Student: The target is a helix-turn-helix domain-containing protein, and its surface mixes greasy, polar and charged groups. How can a nanobody cover such a site without paying too much to strip away its water?

Target: MPAQQKETEHPGLAQVQFLTVAEVATLMRVSKMTVYRLVHSGEMPAVRVGKSFRVPEKAVHAYLENAYYDAG

Starting nanobody: QVQLVESGGGLVQAGGSLRLSCAASGRTSSITGMAWFRQAPGKEREFVAAVFKQGVTLYADSVKGRFTISRDNAKNTVFLQMNSLKPEDTAVYYCAAGVNGRDVTYEDYYDYWGQGTQVTVSS

This is the structural model for those sequences.
Amino acid sequence: MPAQQKETEHPGLAQVQFLTVAEVATLMRVSKMTVYRLVHSGEMPAVRVGKSFRVPEKAVHAYLENAYYDAG
Amino acid sequence: QVQLVESGGGLVQAGGSLRLSCAASGRTSSITGMAWFRQAPGKEREFVAAVFKQGVTLYADSVKGRFTISRDNAKNTVFLQMNSLKPEDTAVYYCAAGVNGRDVTYEDYYDYWGQGTQVTVSS
């Protein structure tokens, strides 16, 4: 039986700009599948809102600075 | 294969400060994020703050502006500076470390847990 994932309001995360997976993919110039992979591997932190993920904007910029800039 | 050891808990008056430490040892290269959770008597364990490999931090709304999470990259040690403490902050504080991602505010993300350190804030 598939587990029912309850949509839950998070405990309130202060002053964090979040991006959707689509917005992250656009910003990084990669597919949404790549973003999902980074989230699932733990390389990209995320918070679940309903059935979707939100990624802190700062995490995307940090990732780009440290791992992605060489690829252009 | 990762061990977490918390320290720095204790008894403090309201308005006071404490600094918690969490030292990670073992196979720490796989850790993608570290966090503090807390559990007050009779309540569910709740997220407090997290810091990730990229230096990104997240805070629960209830502690924003009073608590600061930080990380000593060289020592795989995470700190929680707790200022302006209130009796409502009384809890056992747990350090946690995760190696995969999903929702970083859920305890299921974290694979390794410390034993907890008691923080008691008296009125």

Tutor: We can take that edit by edit, comparing each round with the parent, the best design so far. All structures and outcomes here come from computation rather than experiment. Numbering is sequential along each chain, with no antibody scheme. The starting nanobody has no reliably predicted placement on the target.

Student: What does V56L in CDR2 do?

Tutor: It ranks worse, so the parent stays. Neither version settles into a dependable pose, which leaves no contacts to explain the difference.

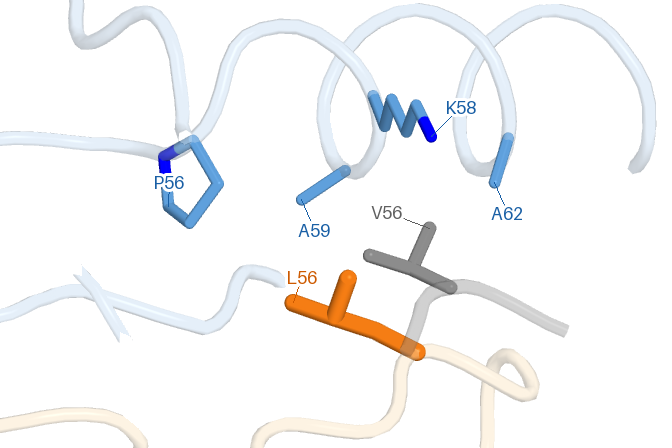
V56L near target Pro56, Lys58, Ala59 and Ala62, with the old side chain gray, the new one orange and the target's residues blue. These views use one predicted model apiece and draw its polar contacts as dashes; a bond that most other predictions lack is treated as absent in the text.

Student: And Q54L, in the same loop?

Tutor: That is predicted to boost binding, and it becomes the parent. A defined pose appears, with binder Leu54 against the target's helical residues Ala62, Tyr63 and Asn66. Leucine is probably easier than a polar amide to bury against a methyl group and an aromatic ring.

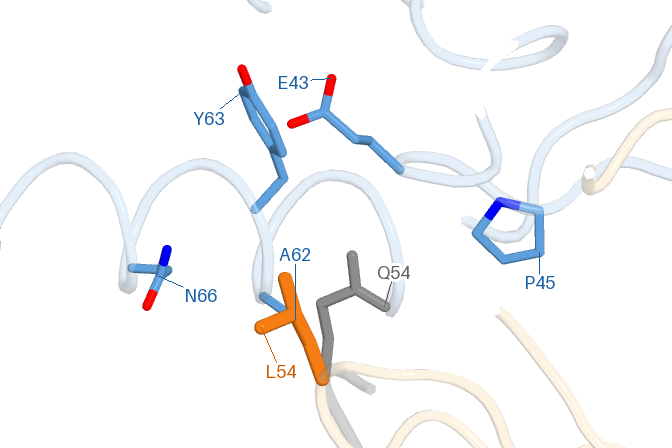
Q54L with target Glu43, Pro45, Ala62, Tyr63 and Asn66.

Student: What about F52H together with N100G in CDR3?

Tutor: The modelled interaction gets stronger, and both carry forward. Binder Phe52 rests on target Pro45; histidine keeps that contact, adds Glu43 and hydrogen-bonds to the Gly42 backbone, which phenylalanine's ring cannot do. Binder position 100 only grazes the target either way.

The pose also shifts. Binder Lys53 gains a salt bridge to target Glu43, and binder Val56 meets target Pro56, while contacts with target Leu13, Val16 and Asn66 go. Neither edit can take the credit alone.

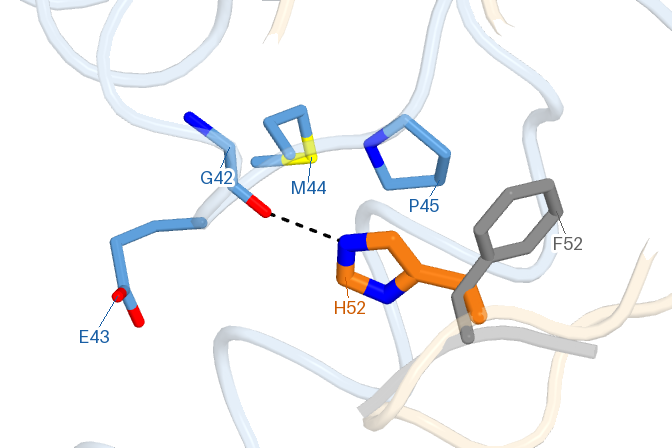
F52H with target Gly42, Glu43, Met44 and Pro45.

Student: How does R102G fare?

Tutor: It is expected to enhance affinity greatly, and joins the parent. Binder Arg102 lies against target His40 and Phe53. Glycine gives that up but keeps the backbone hydrogen bond to target Val39, while binder His52 gains target Met44 and binder Tyr106 gains target Arg48. Removing the bulk may let the loop seat more comfortably.

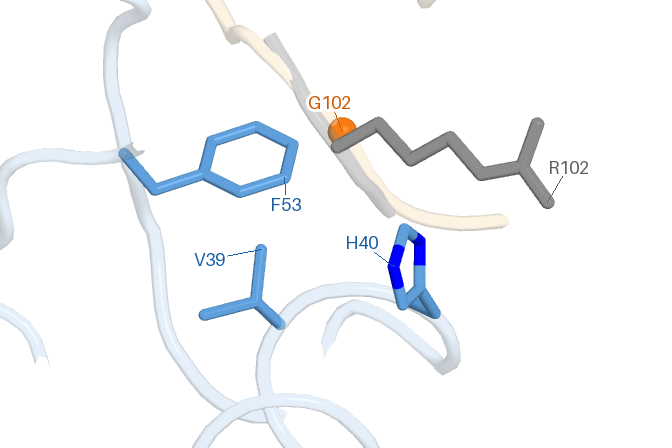
R102G with target Val39, His40 and Phe53.

Student: Next, G102V with Y109F?

Tutor: The pair ranks worse and is dropped. Binder Val102 keeps the bond to target Val39 and touches His40 and Phe53, but binder Tyr106 leaves target Arg48. Binder position 109 loses its faint contact with target Gly42. Renewed bulk at 102 is a suspect, though either edit could be responsible.

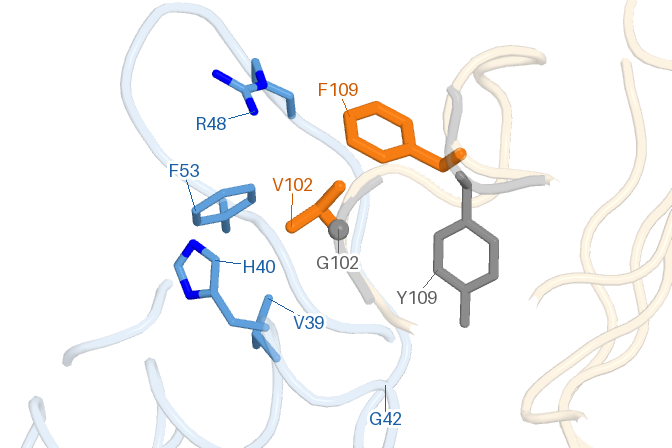
G102V and Y109F with target Val39, His40, Gly42, Arg48 and Phe53.

Student: What happens with T32V in CDR1, plus D103P?

Tutor: They are predicted to diminish binding sharply. Binder position 32 meets target Gly42 either way. Binder Asp103 lies against target Val47 and Arg48 and hydrogen-bonds to the Arg48 backbone; proline touches Arg48 and Phe53 but lacks that bond. Binder His52 also loses target Met44. The missing bond is a plausible cause, and the parent stands.

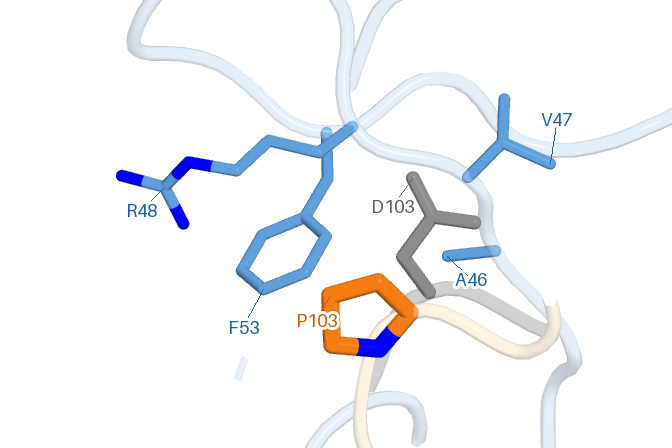
D103P with target Ala46, Val47, Arg48 and Phe53.

Student: And H52F with Y106D?

Tutor: The modelled interaction gets weaker, so neither is kept. Binder Phe52 retains target Pro45 but loses Met44 and the Gly42 hydrogen bond, and binder Asp106 loses target Arg48. Binder Leu54 regains target Asn66, while binder Val56 and Leu58 lose their partners. This fits a useful polar role for His52 without isolating it.

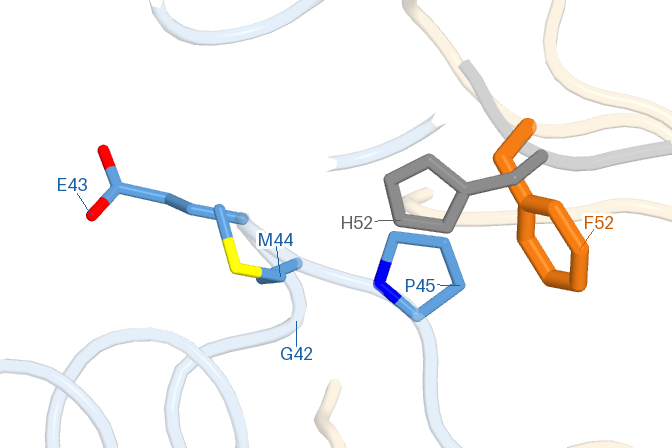
H52F with target Gly42, Glu43, Met44 and Pro45.

Student: How about L58I and Y109F?

Tutor: These are expected to reduce affinity and are discarded. Binder Leu58 sits on target Phe18, whereas isoleucine, branching nearer the backbone, meets target Pro56 instead. Binder Phe109 again has no lasting contact. Shape may matter at 58, but the second edit clouds that reading.

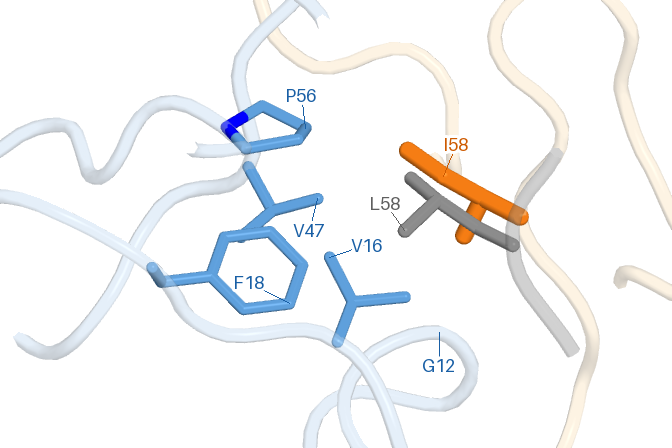
L58I with target Gly12, Val16, Phe18, Val47 and Pro56.

Student: What does Y59Q do alone?

Tutor: It ranks about the same, and the parent remains. Binder Tyr59 has no persistent partner. Gln59 gains a backbone-to-backbone hydrogen bond with target Ala14, but binder Leu58 loses target Phe18, so the two changes may cancel.

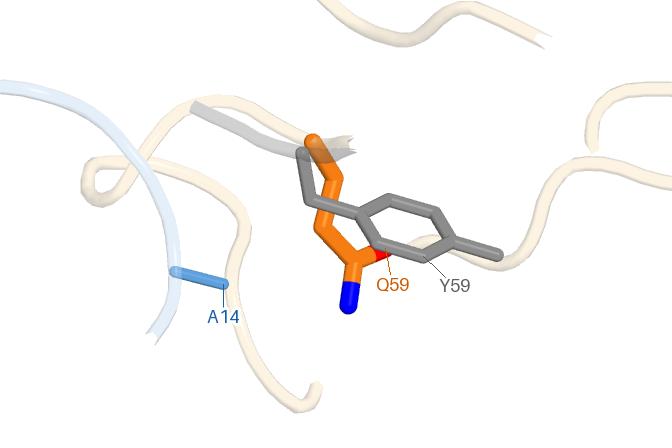
Y59Q with target Ala14.

Student: And L58M with Y109F?

Tutor: That combination ranks worse and is set aside. Binder Met58 trades target Phe18 for Val47 and Pro56, and binder Phe109 stays out of steady contact. Both replacements for Leu58 leave Phe18, but both come with Y109F, which could itself carry the cost.

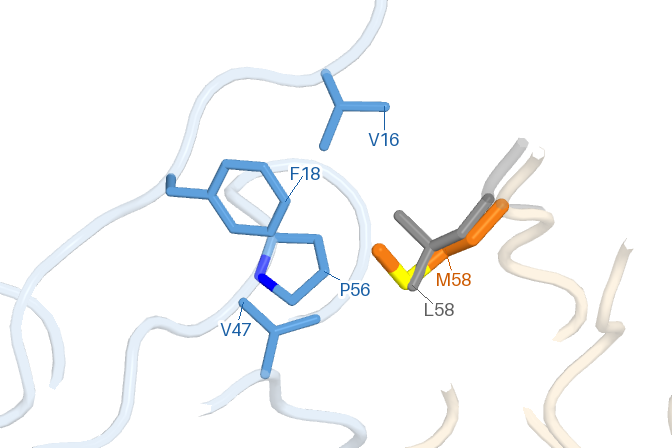
L58M with target Val16, Phe18, Val47 and Pro56.

Student: What comes of G102L with Y106Q?

Tutor: Predicted binding diminishes, leaving the parent in place. Binder Leu102 reaches target His40 and Phe53 but loses the backbone bond to Val39. Binder Gln106 gives up target Arg48, and binder Leu54 adds target Ala59. Again a side chain at 102 adds packing without apparent benefit, perhaps because it displaces the loop.

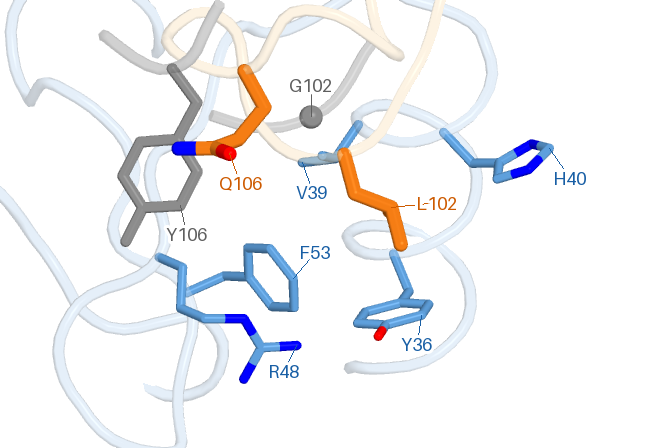
G102L and Y106Q with target Tyr36, Val39, His40, Arg48 and Phe53.

Student: How do L54Q and G102R do together?

Tutor: The modelled interaction gets much weaker, and the parent holds. Binder Gln54 keeps target Tyr63 but loses Ala62. Binder Arg102 only brushes the target, without the Val39 bond, and contacts with target Met44, Phe18 and Arg48 go too. That agrees with the earlier single edits, which this pair reverses.

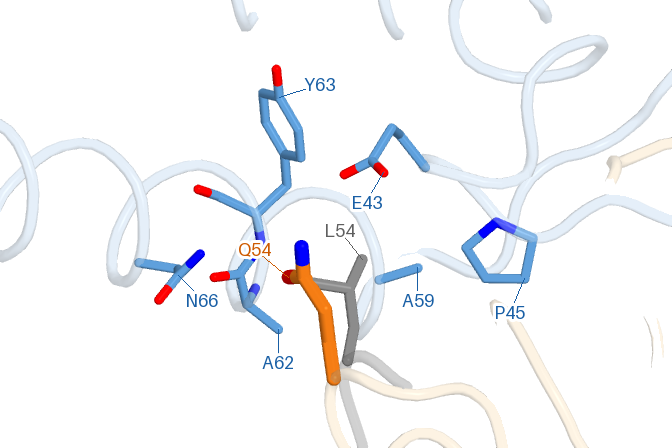
L54Q with target Glu43, Pro45, Ala59, Ala62, Tyr63 and Asn66.

Student: What about L54M and G101V?

Tutor: They rank far worse and are not adopted. No trustworthy pose remains. In the parent, binder Leu54 covers target Ala62 and Tyr63, and binder Gly101 bonds backbone to backbone with target His40. Valine may not fit so close an approach, though methionine could share the blame.

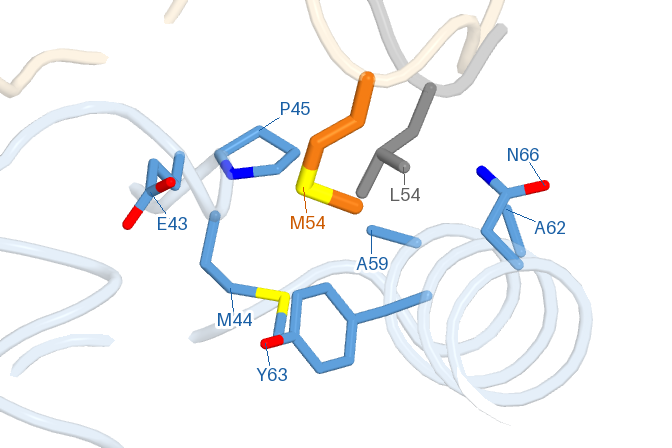
L54M with target Glu43, Met44, Pro45, Ala59, Ala62, Tyr63 and Asn66.

Student: And Y59T with G100I?

Tutor: A large reduction in affinity is expected, so the parent continues. Binder Thr59 gains a backbone bond to target Ala14. Binder Ile100 skims target Gly42 and Pro45, where glycine skims His40 through Gly42. Binder Gly101 loses its bond to target His40, and the contacts with target Met44 and Arg48 fade. Bulk at 100 may distort the neighboring backbone.

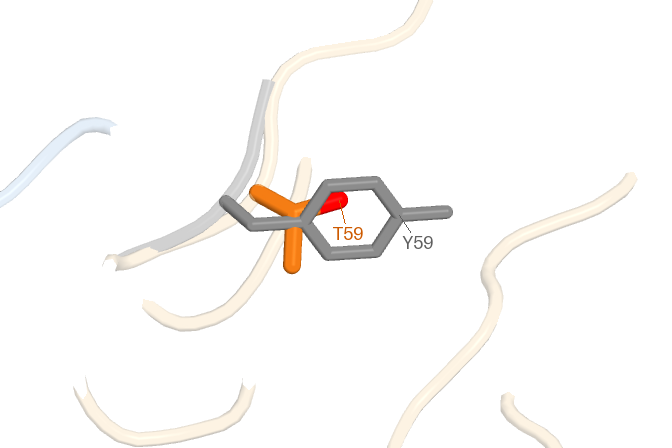
Y59T, with no target residue close enough to be drawn.

Student: What does L54N do by itself?

Tutor: It is predicted to diminish binding severely and is dropped. The binder's packing on target Ala62 and Tyr63 gives way to an uncertain pose. Asparagine is close to leucine in size but polar, which suggests that this patch needs a hydrophobic partner.

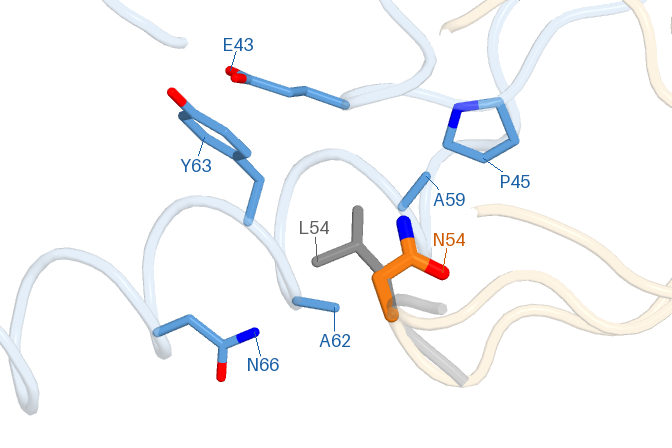
L54N laid onto the parent's pose, with target Glu43, Pro45, Ala59, Ala62, Tyr63 and Asn66.

Student: How does H52F fare with G101L?

Tutor: Far worse in the ranking, so nothing carries forward. The pose becomes unreliable, and the parent's bonds from binder His52 to target Gly42 and binder Gly101 to target His40 can no longer be counted on. H52F keeps a pose when paired with Y106D, which casts suspicion on bulk at 101.

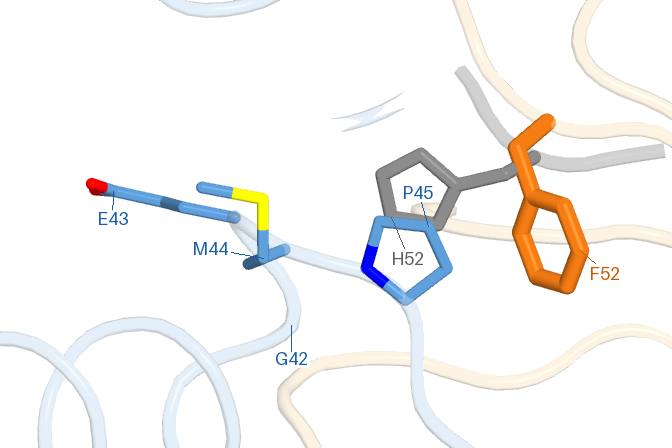
H52F laid onto the parent's pose, with target Gly42, Glu43, Met44 and Pro45.

Student: And Y59F with Y106S?

Tutor: The pair is expected to enhance affinity and becomes the parent. Binder position 59 has no steady contact before or after, and binder Ser106 gives up tyrosine's packing on target Arg48. The contacts don't explain the gain. They do warn against blaming earlier setbacks on that lost packing alone.

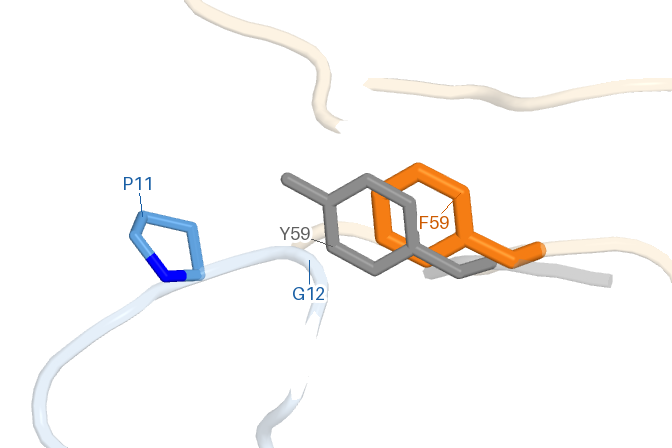
Y59F with target Pro11 and Gly12.

Student: What about G100D and G102E?

Tutor: The modelled interaction becomes far weaker, and the parent is retained. No convincing pose survives. The two binder glycines lie along target Val39 through Gly42, with Gly102 bonded to the Val39 backbone. Carboxylates there probably crowd the loop and are costly to take out of water.

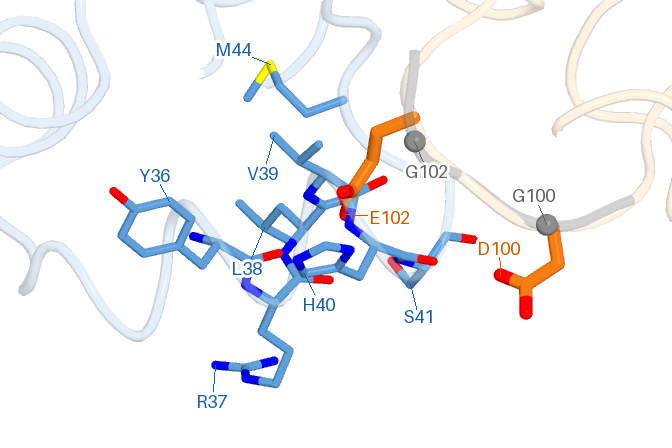
G102E and G100D laid onto the parent's pose, with target Tyr36, Arg37, Leu38, Val39, His40, Ser41 and Met44.

Student: Which design comes out best overall?

Tutor: The one carrying F52H, Q54L, Y59F, N100G, R102G and Y106S. It ranks far better than the start and has a confidently predicted interface.

Final nanobody: QVQLVESGGGLVQAGGSLRLSCAASGRTSSITGMAWFRQAPGKEREFVAAVHKLGVTLFADSVKGRFTISRDNAKNTVFLQMNSLKPEDTAVYYCAAGVGGGDVTSEDYYDYWGQGTQVTVSS

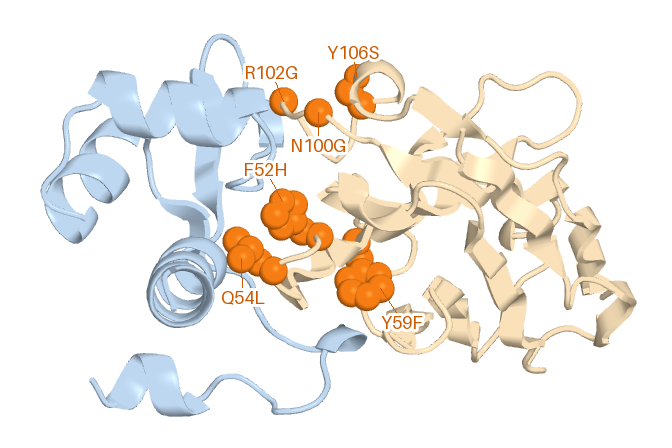
The final complex, with the target pale blue, the binder pale orange and side chains that differ from the start as orange spheres.

Student: So what does this target want from a binder?

Tutor: In the binder's CDR2, the predictions favor hydrophobic Leu54 against target Ala62 and Tyr63, and His52 offering a hydrogen bond to target Gly42 while covering Pro45. Binder Lys53 supplies a positive charge for target Glu43. Binder Val56 covers target Pro56, Lys58 and Ala59, and binder Leu58 covers target Val16 and Phe18.

In CDR3 they favor glycines at 100 through 102, with 101 and 102 bonding to the backbone of target His40 and Val39. Binder Asp103 and Val104 continue the hydrogen bonding to the backbone of target Arg48 and Ala46, and binder Thr105 rests on target Val47. The evidence is firmest for Leu54 and Gly102, which single edits isolate.

The predictions disfavor polar amides at binder position 54 and bulk or charge in the glycine stretch. Less certainly, they disfavor proline at 103, replacing Leu58 and Y109F. Extra side-chain contact is not enough here, especially when it costs a hydrogen bond to the target's backbone.